The binder covers a patch of helices and loops on a DUF1572 domain-containing protein from a Flavobacteriaceae bacterium. This surface mixes nonpolar side chains, including an exposed tryptophan, with several acidic ones. The binder is a 64-residue minibinder with two helices. All structures and binding effects described here come from computational prediction, not laboratory measurement.

Target sequence: MSIETNYIQSIQFQFKDTKRLGTAVLKALTETELHFKYNEESSSIATIVAHISGNMLSRWTHFYSEDGEKTWRKRDAEFEISTASKVEIMDTWETGWNCLFAIIDDLSPEKLAKDIYIRSEKHTALEAINRQIFHYSYHVGQLVYIAKMIQNSTWKPLSIPKNQSDLFNELKFKK

Starting binder: SRKKELEKAKKDYEKELDELQKELDAVDKSEDGDSPEGKEAKRIIRAKMFRVMLALYKVIKALE

Predicted starting complex, target first:
Amino acid sequence: MSIETNYIQSIQFQFKDTKRLGTAVLKALTETELHFKYNEESSSIATIVAHISGNMLSRWTHFYSEDGEKTWRKRDAEFEISTASKVEIMDTWETGWNCLFAIIDDLSPEKLAKDIYIRSEKHTALEAINRQIFHYSYHVGQLVYIAKMIQNSTWKPLSIPKNQSDLFNELKFKK
Amino acid sequence: SRKKELEKAKKDYEKELDELQKELDAVDKSEDGDSPEGKEAKRIIRAKMFRVMLALYKVIKALE
Repeated sequence: MSIETNYIQSIQFQFKDTKRLGTAVLKALTETELHFKYNEESSSIATIVAHISGNMLSRWTHFYSEDGEKTWRKRDAEFEISTASKVEIMDTWETGWNCLFAIIDDLSPEKLAKDIYIRSEKHTALEAINRQIFHYSYHVGQLVYIAKMIQNSTWKPLSIPKNQSDLFNELKFKK
Repeated sequence: SRKKELEKAKKDYEKELDELQKELDAVDKSEDGDSPEGKEAKRIIRAKMFRVMLALYKVIKALE
């Protein structure tokens, strides 16, 4: 397997797994909980979803032919979604990911070297992809953390449970 | 035609975003833009801008 093909398979998995984690958060919470803010300065889960989706629509629409910061992107509006229903939040989440996967599922080694511009800054497609997986992983980490704060010990573990790391490693490596 | 309907919808959403941006800027520059009422008005405008942005994206996608 070439390095390029291995990278493509890896990044396709990482985006899918990142979506899986965020989707689990959104499904587990009520509409009221999705709008919960720890204080006035913190973002709710709904706000983070709007931000992630706005970013995705901007970056991944016409990925190879248009700047990744679209003129119609209203970034500040992404932080003012205090009245969205859970159905609207879920639609926003899915719309962003569908836009992303239209590009990510169609990657090839040739496409990784293409020139991509974001706010007029030159990237290879590989560099732009790496930029965006880092950004979305950061925000999905926020979603998981907020969900744990809201649901306390009833939150179903999506990764290795707290204080069980050594046991998990022992089981994984013996098989 | 369906394509002509979608292109009109795209132009209409683009115009609506521009008008909402002007409305937002006008509140922001007003004497009471930082008042509770001004902040709430800006919040409402931004929420509408986000929904129009999503609608515009869906039209752009449908034109592909």

At the start, the binder's second helix makes most of the contacts, while L17 on its first helix rests against the target's K74. Each design mutates the running best, which is initially this starting binder.

## Design 1: position 53

Introducing M to H at position 53 is predicted to lower binding sharply. The binder's M53 lies against the target's W72 and R73, but with histidine the complex has no reliable pose. A rigid, polar ring probably substitutes poorly for a flexible, nonpolar chain here.

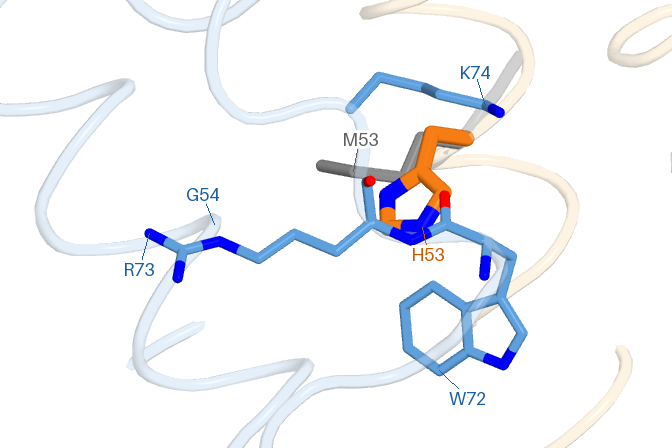
M to H at position 53, overlaid on the earlier pose near W72 and R73, with the old side chain gray, the new one orange and target residues blue. Here and below, any dashes link polar atoms that lie close in one sampled model; the text counts only contacts that most of the models share.

## Design 2: positions 43, 51 and 64

With R to K at position 43, R to L at 51 and E to L at 64, the predicted verdict is much worse binding. The original residues form salt bridges to the target's E80 and E88 and a hydrogen bond to its H62, respectively. Leucine can make neither kind of bond, but the complex is too uncertain to single out a cause.

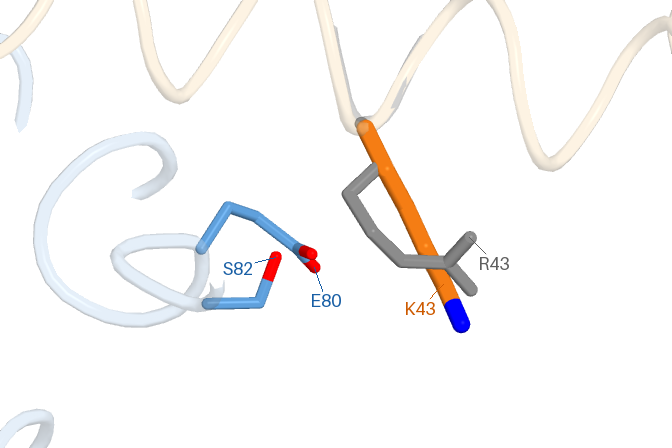
R to K at position 43, beside the target's E80 and S82.

## Design 3: positions 17, 57 and 64

What L to A at position 17, Y to F at 57 and E to D at 64 do together is greatly reduce predicted binding. No dependable pose emerges. Alanine shortens the side chain that meets the target's K74, and phenylalanine removes the hydroxyl from a ring lying on the target's L57, T95 and C99. Their separate effects are unknown.

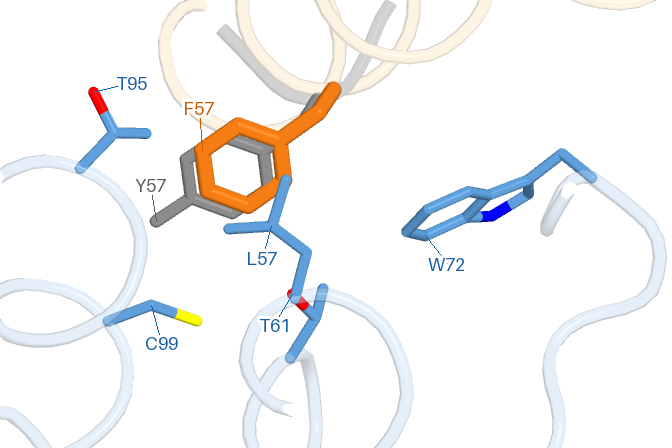
Y to F at position 57, near the target's L57, T95 and C99.

## Design 4: positions 17, 50 and 61

Introducing L to R at position 17, F to A at 50 and K to R at 61 lowers predicted binding steeply. The binder's F50 nestles among the target's A50, A77, E78, I81 and T92, a space alanine cannot fill. Arginine at 17 also brings positive charge near the target's K74, whereas binder K61 only grazes the target. Either of the first two changes could explain why the binder's placement becomes uncertain.

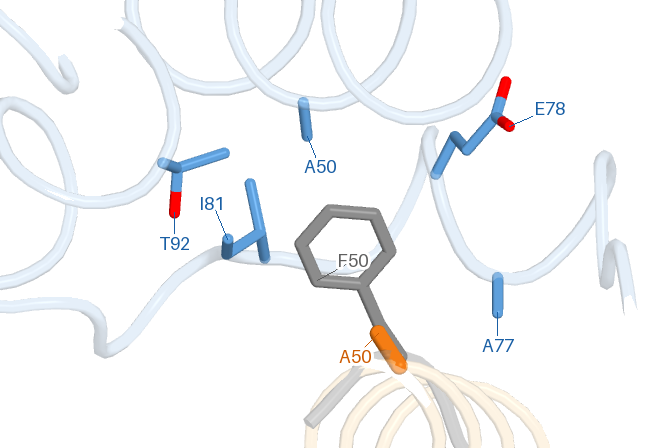
F to A at position 50, overlaid on the earlier pose among the target's A50, A77, E78, I81 and T92.

## Design 5: position 50

For F to W at position 50, the verdict on predicted binding is roughly steady. Tryptophan keeps phenylalanine's partners and also reaches the target's G54. This pocket seems to accept a larger aromatic ring without rewarding it, and the starting binder remains the running best.

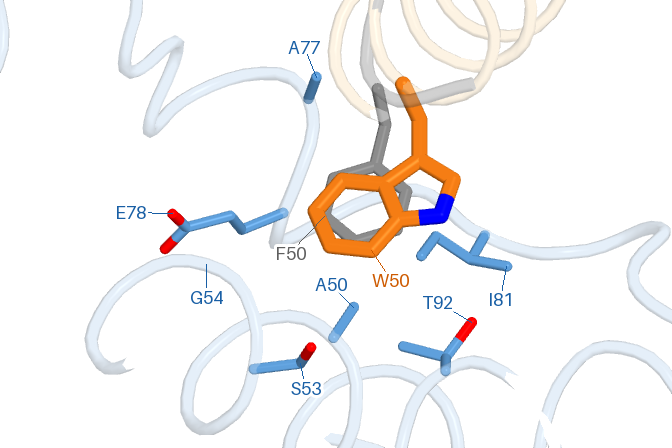
F to W at position 50, among the target's A50, G54, A77, I81 and T92.

## Design 6: position 64

What E to D at position 64 does is boost predicted binding, and this design becomes the running best. Both acids hydrogen-bond to the target's H62 from the binder's tip, so the contacts do not explain the gain. The result does suggest that the loss in design 3 came from its other mutations.

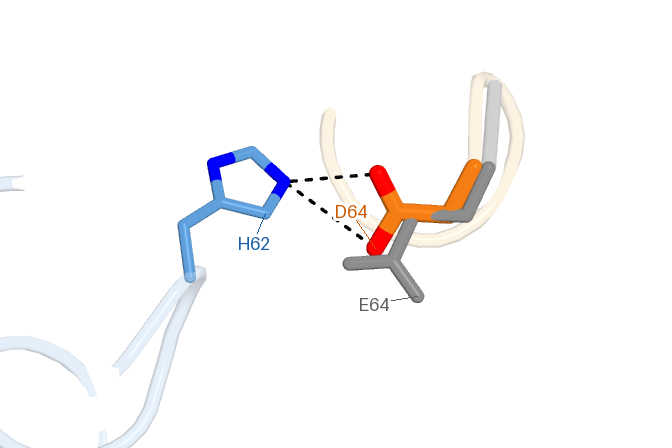
E to D at position 64, beside the target's H62.

## Design 7: positions 17, 58 and 60

Introducing L to M at position 17, K to Y at 58 and I to V at 60 is expected to weaken binding greatly. Methionine still meets the target's K74. Tyrosine trades the salt bridge with the target's D91 for packing and a hydrogen bond at T95, while the shorter valine only brushes W72. The new contacts apparently cannot offset what is lost.

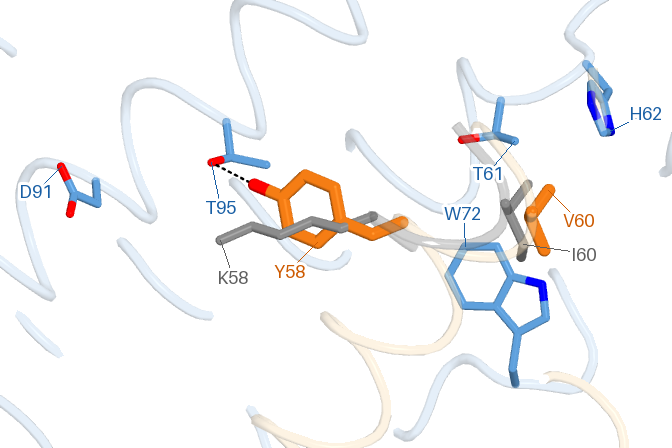
I to V at position 60 and K to Y at 58, near the target's W72, D91 and T95.

## Design 8: position 46

The predicted verdict for R to I at position 46 is much weaker binding. Isoleucine still sits against the target's A77 and E80, but it cannot form arginine's salt bridge to E80. Because this mutation comes alone, it is good evidence that the charge pairing matters and packing is not enough.

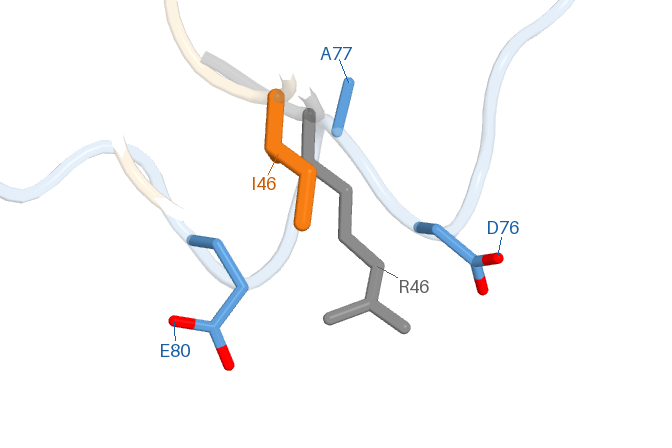
R to I at position 46, by the target's D76, A77 and E80.

## Design 9: positions 17, 46 and 49

Together, L to R at position 17, R to F at 46 and M to A at 49 cut predicted binding sharply. The binder has no trustworthy placement. Phenylalanine removes the charge that pairs with the target's E80, and the other mutations alter both side chains resting on its K74. Any of these could contribute.

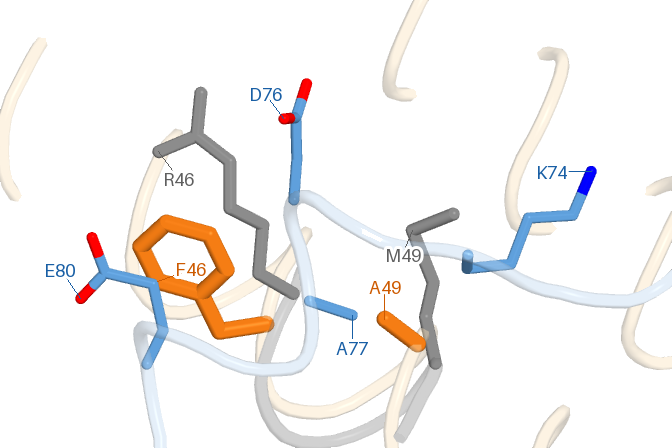
R to F at position 46 and M to A at 49, overlaid on the earlier pose near the target's K74, A77 and E80.

## Design 10: positions 17, 51 and 64

Introducing L to M at position 17, R to I at 51 and D to E at 64 lowers modelled binding considerably. The contacts with the target's K74 and H62 survive, and binder Q21 gains a hydrogen bond to K74. Isoleucine, however, loses arginine's salt bridge to the target's E88 and finds no lasting partner. That is a plausible cause, though this design also undoes the mutation from design 6.

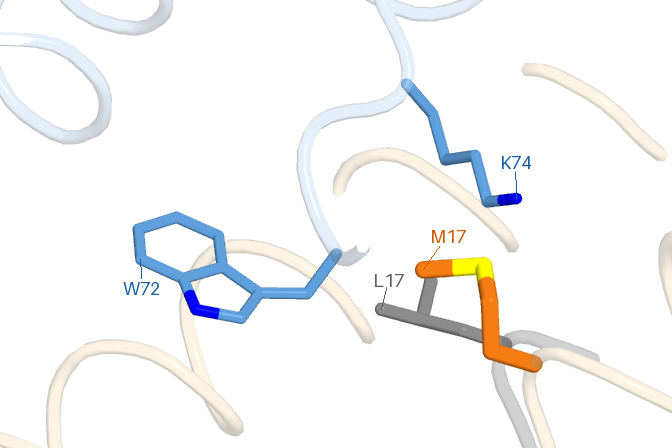
L to M at position 17, near the target's W72 and K74.

## Design 11: positions 49, 53 and 64

For M to Q at position 49, M to V at 53 and D to E at 64, the verdict is improved predicted binding. All three carry forward in the new running best.

Glutamine keeps methionine's contact with the target's K74, and valine lies against W72 and K74 where methionine met W72 and R73. Binder Q21 hydrogen-bonds to K74, and E64 keeps the bond to the target's H62. A compact valine and a polar glutamine may let the binder settle better against this loop, but neither can take the credit alone.

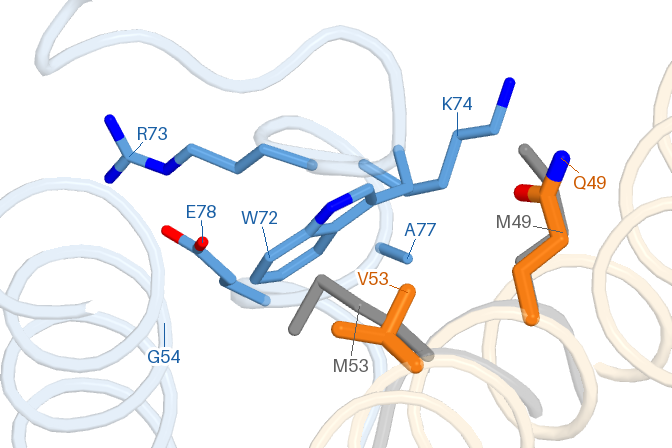
M to V at position 53 and M to Q at 49, near the target's W72, R73 and K74.

## Design 12: position 53

What V to Y at position 53 does is reduce predicted binding drastically. Tyrosine touches more of the target, adding G54, R73 and a hydrogen bond to E78. Yet the binder's Q21 loses its bond to K74, and its R46 loses the salt bridge to E80. The bulky ring probably shifts the binder, so local gains come at a cost elsewhere.

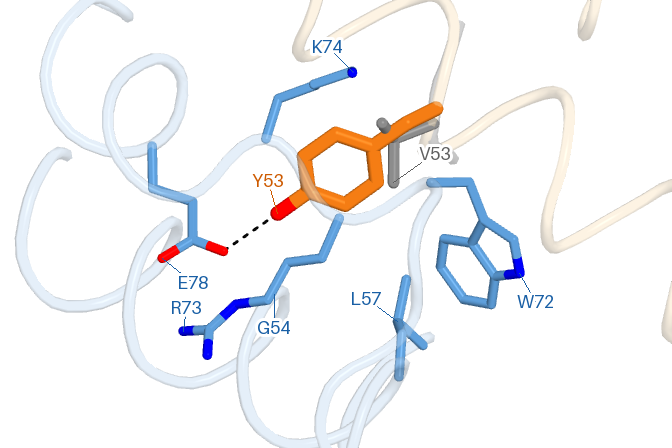
V to Y at position 53, among the target's G54, W72, R73, K74 and E78.

## Design 13: positions 17, 51 and 58

Introducing L to A at position 17, R to K at 51 and K to V at 58 is predicted to weaken binding severely. None of the new residues holds a stable contact. Packing on the target's W72 and K74 disappears at position 17, as do the salt bridges to E88 and D91. Lysine keeps the charge at 51 but may lack arginine's reach.

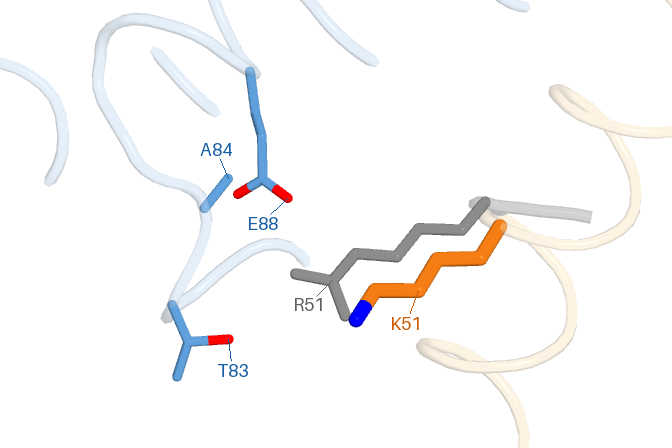
R to K at position 51, near the target's T83, A84 and E88.

## Design 14: positions 28, 49 and 53

With D to E at position 28, Q to M at 49 and V to M at 53, the computed verdict is far weaker binding. Position 28 has no regular target contact either way. M49 still meets the target's K74, while M53 swaps K74 for R73. Restoring both methionines probably accounts for the drop, which supports Q49 and V53 as a pair.

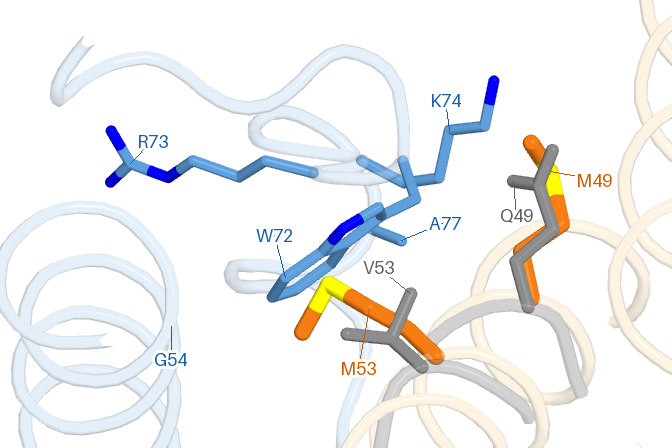
V to M at position 53 and Q to M at 49, near the target's W72, R73 and K74.

## Design 15: position 61

What K to I at position 61 does is reduce predicted binding. Neither side chain stays in touch with the target, so the contacts offer no explanation. Lysine may simply suit an exposed helix position better.

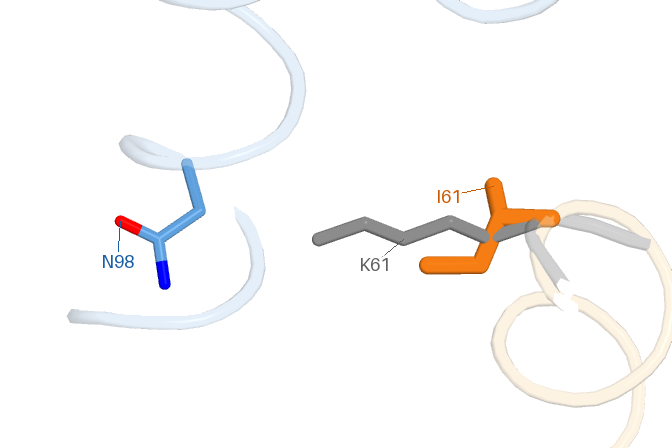
K to I at position 61, near the target's N98.

## Design 16: position 53

Introducing V to F at position 53 lowers predicted binding sharply. Phenylalanine keeps the target's W72 but exchanges K74 for L57. The binder's L56 and I60 come off W72, and R46 loses its salt bridge to E80, despite new contacts at the target's T83 and T95. Since phenylalanine lacks tyrosine's hydroxyl, bulk is the likelier problem with both rings.

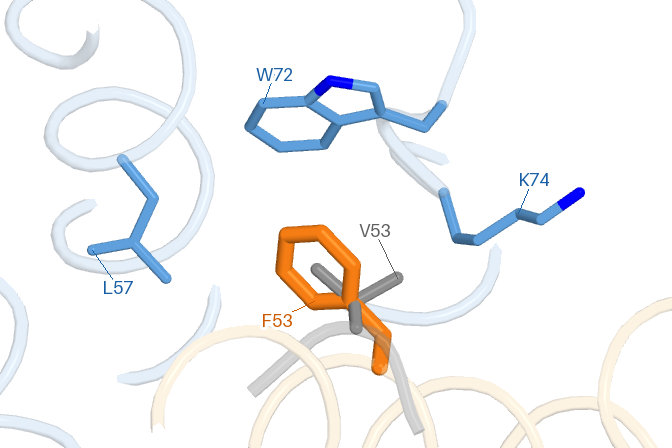
V to F at position 53, by the target's L57, W72 and K74.

## Design 17: position 60

For I to T at position 60, the verdict is weaker predicted binding. The smaller, polar threonine no longer rests on the target's W72. Binder L56 also leaves that ring and R46 loses its salt bridge, although L54 picks up the target's T95. Isoleucine's nonpolar bulk seems to help seat the whole helix.

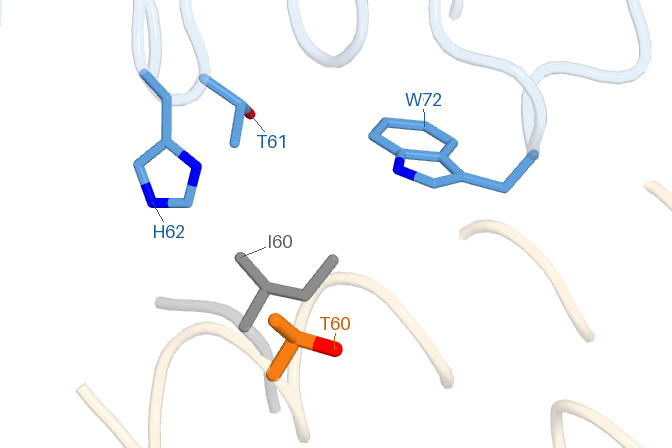
I to T at position 60, near the target's T61, H62 and W72.

## Design 18: positions 17, 49 and 57

Together, L to G at position 17, Q to E at 49 and Y to N at 57 greatly reduce expected binding. The pose becomes unreliable. Glycine removes a side chain lying on the target's W72 and K74, glutamate adds charge beside K74, and asparagine is probably too small to span the target's L57, T95 and C99. These effects cannot be separated.

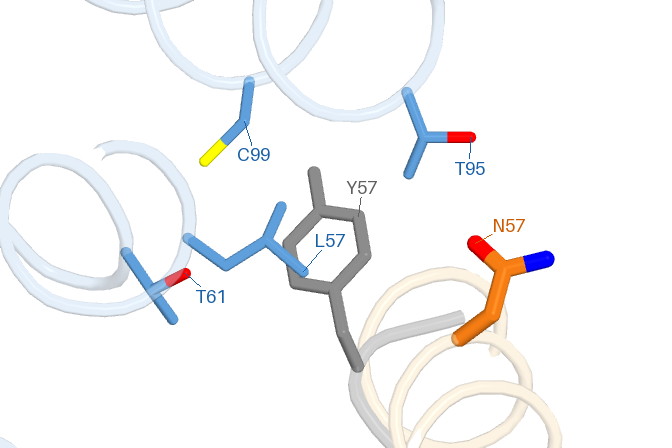
Y to N at position 57, overlaid on the earlier pose near the target's L57, T95 and C99.

## Design 19: position 64

Introducing E to S at position 64 leaves predicted binding about the same, and the running best stays. Serine also hydrogen-bonds to the target's H62, so an acidic side chain appears unnecessary here.

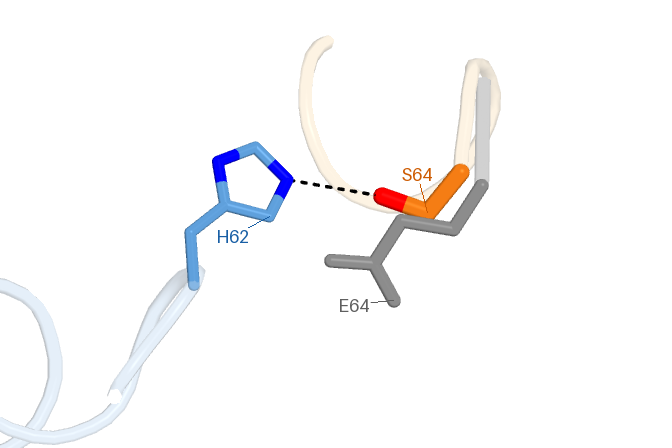
E to S at position 64, beside the target's H62.

## What this target wants

Design 11 is the best overall, with a confidently modelled interface and far better predicted binding than the start. Because position 64 returns to glutamate, its only net mutations are M to Q at position 49 and M to V at 53.

Final binder: SRKKELEKAKKDYEKELDELQKELDAVDKSEDGDSPEGKEAKRIIRAKQFRVVLALYKVIKALE

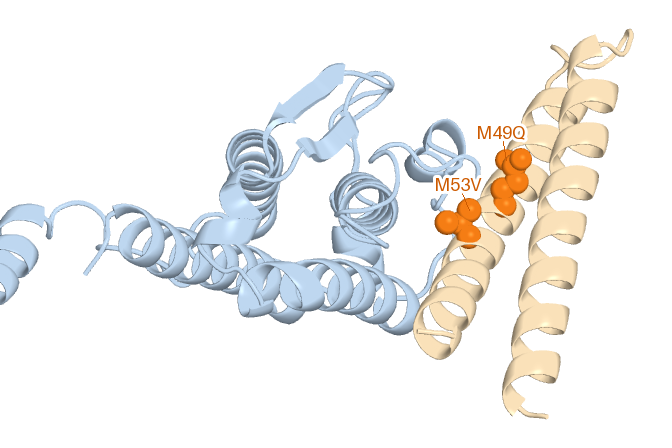
The final complex, with the target pale blue, the binder pale orange and side chains that differ from the start as orange spheres.

The predictions favor a nonpolar center on the binder's second helix. An aromatic residue at 50, either F or W, fills the pocket by the target's A77 and I81, while L56 and I60 cover its W72. Position 53 does best with compact valine, accompanied by Q49 against the target's K74. Binder L17 and Y57 also look worth keeping, though they change only alongside other mutations.

Around this center, the predictions favor positive side chains facing the target's acids. The evidence is clearest for binder R46 with E80, and less direct for R51 with E88 and K58 with D91. Position 64 accepts D, E or S as a partner for the target's H62.

The changes to avoid, according to the predictions, are rings at 53, a smaller or polar residue at 60, isoleucine at 61, and trading a salt bridge for nonpolar packing.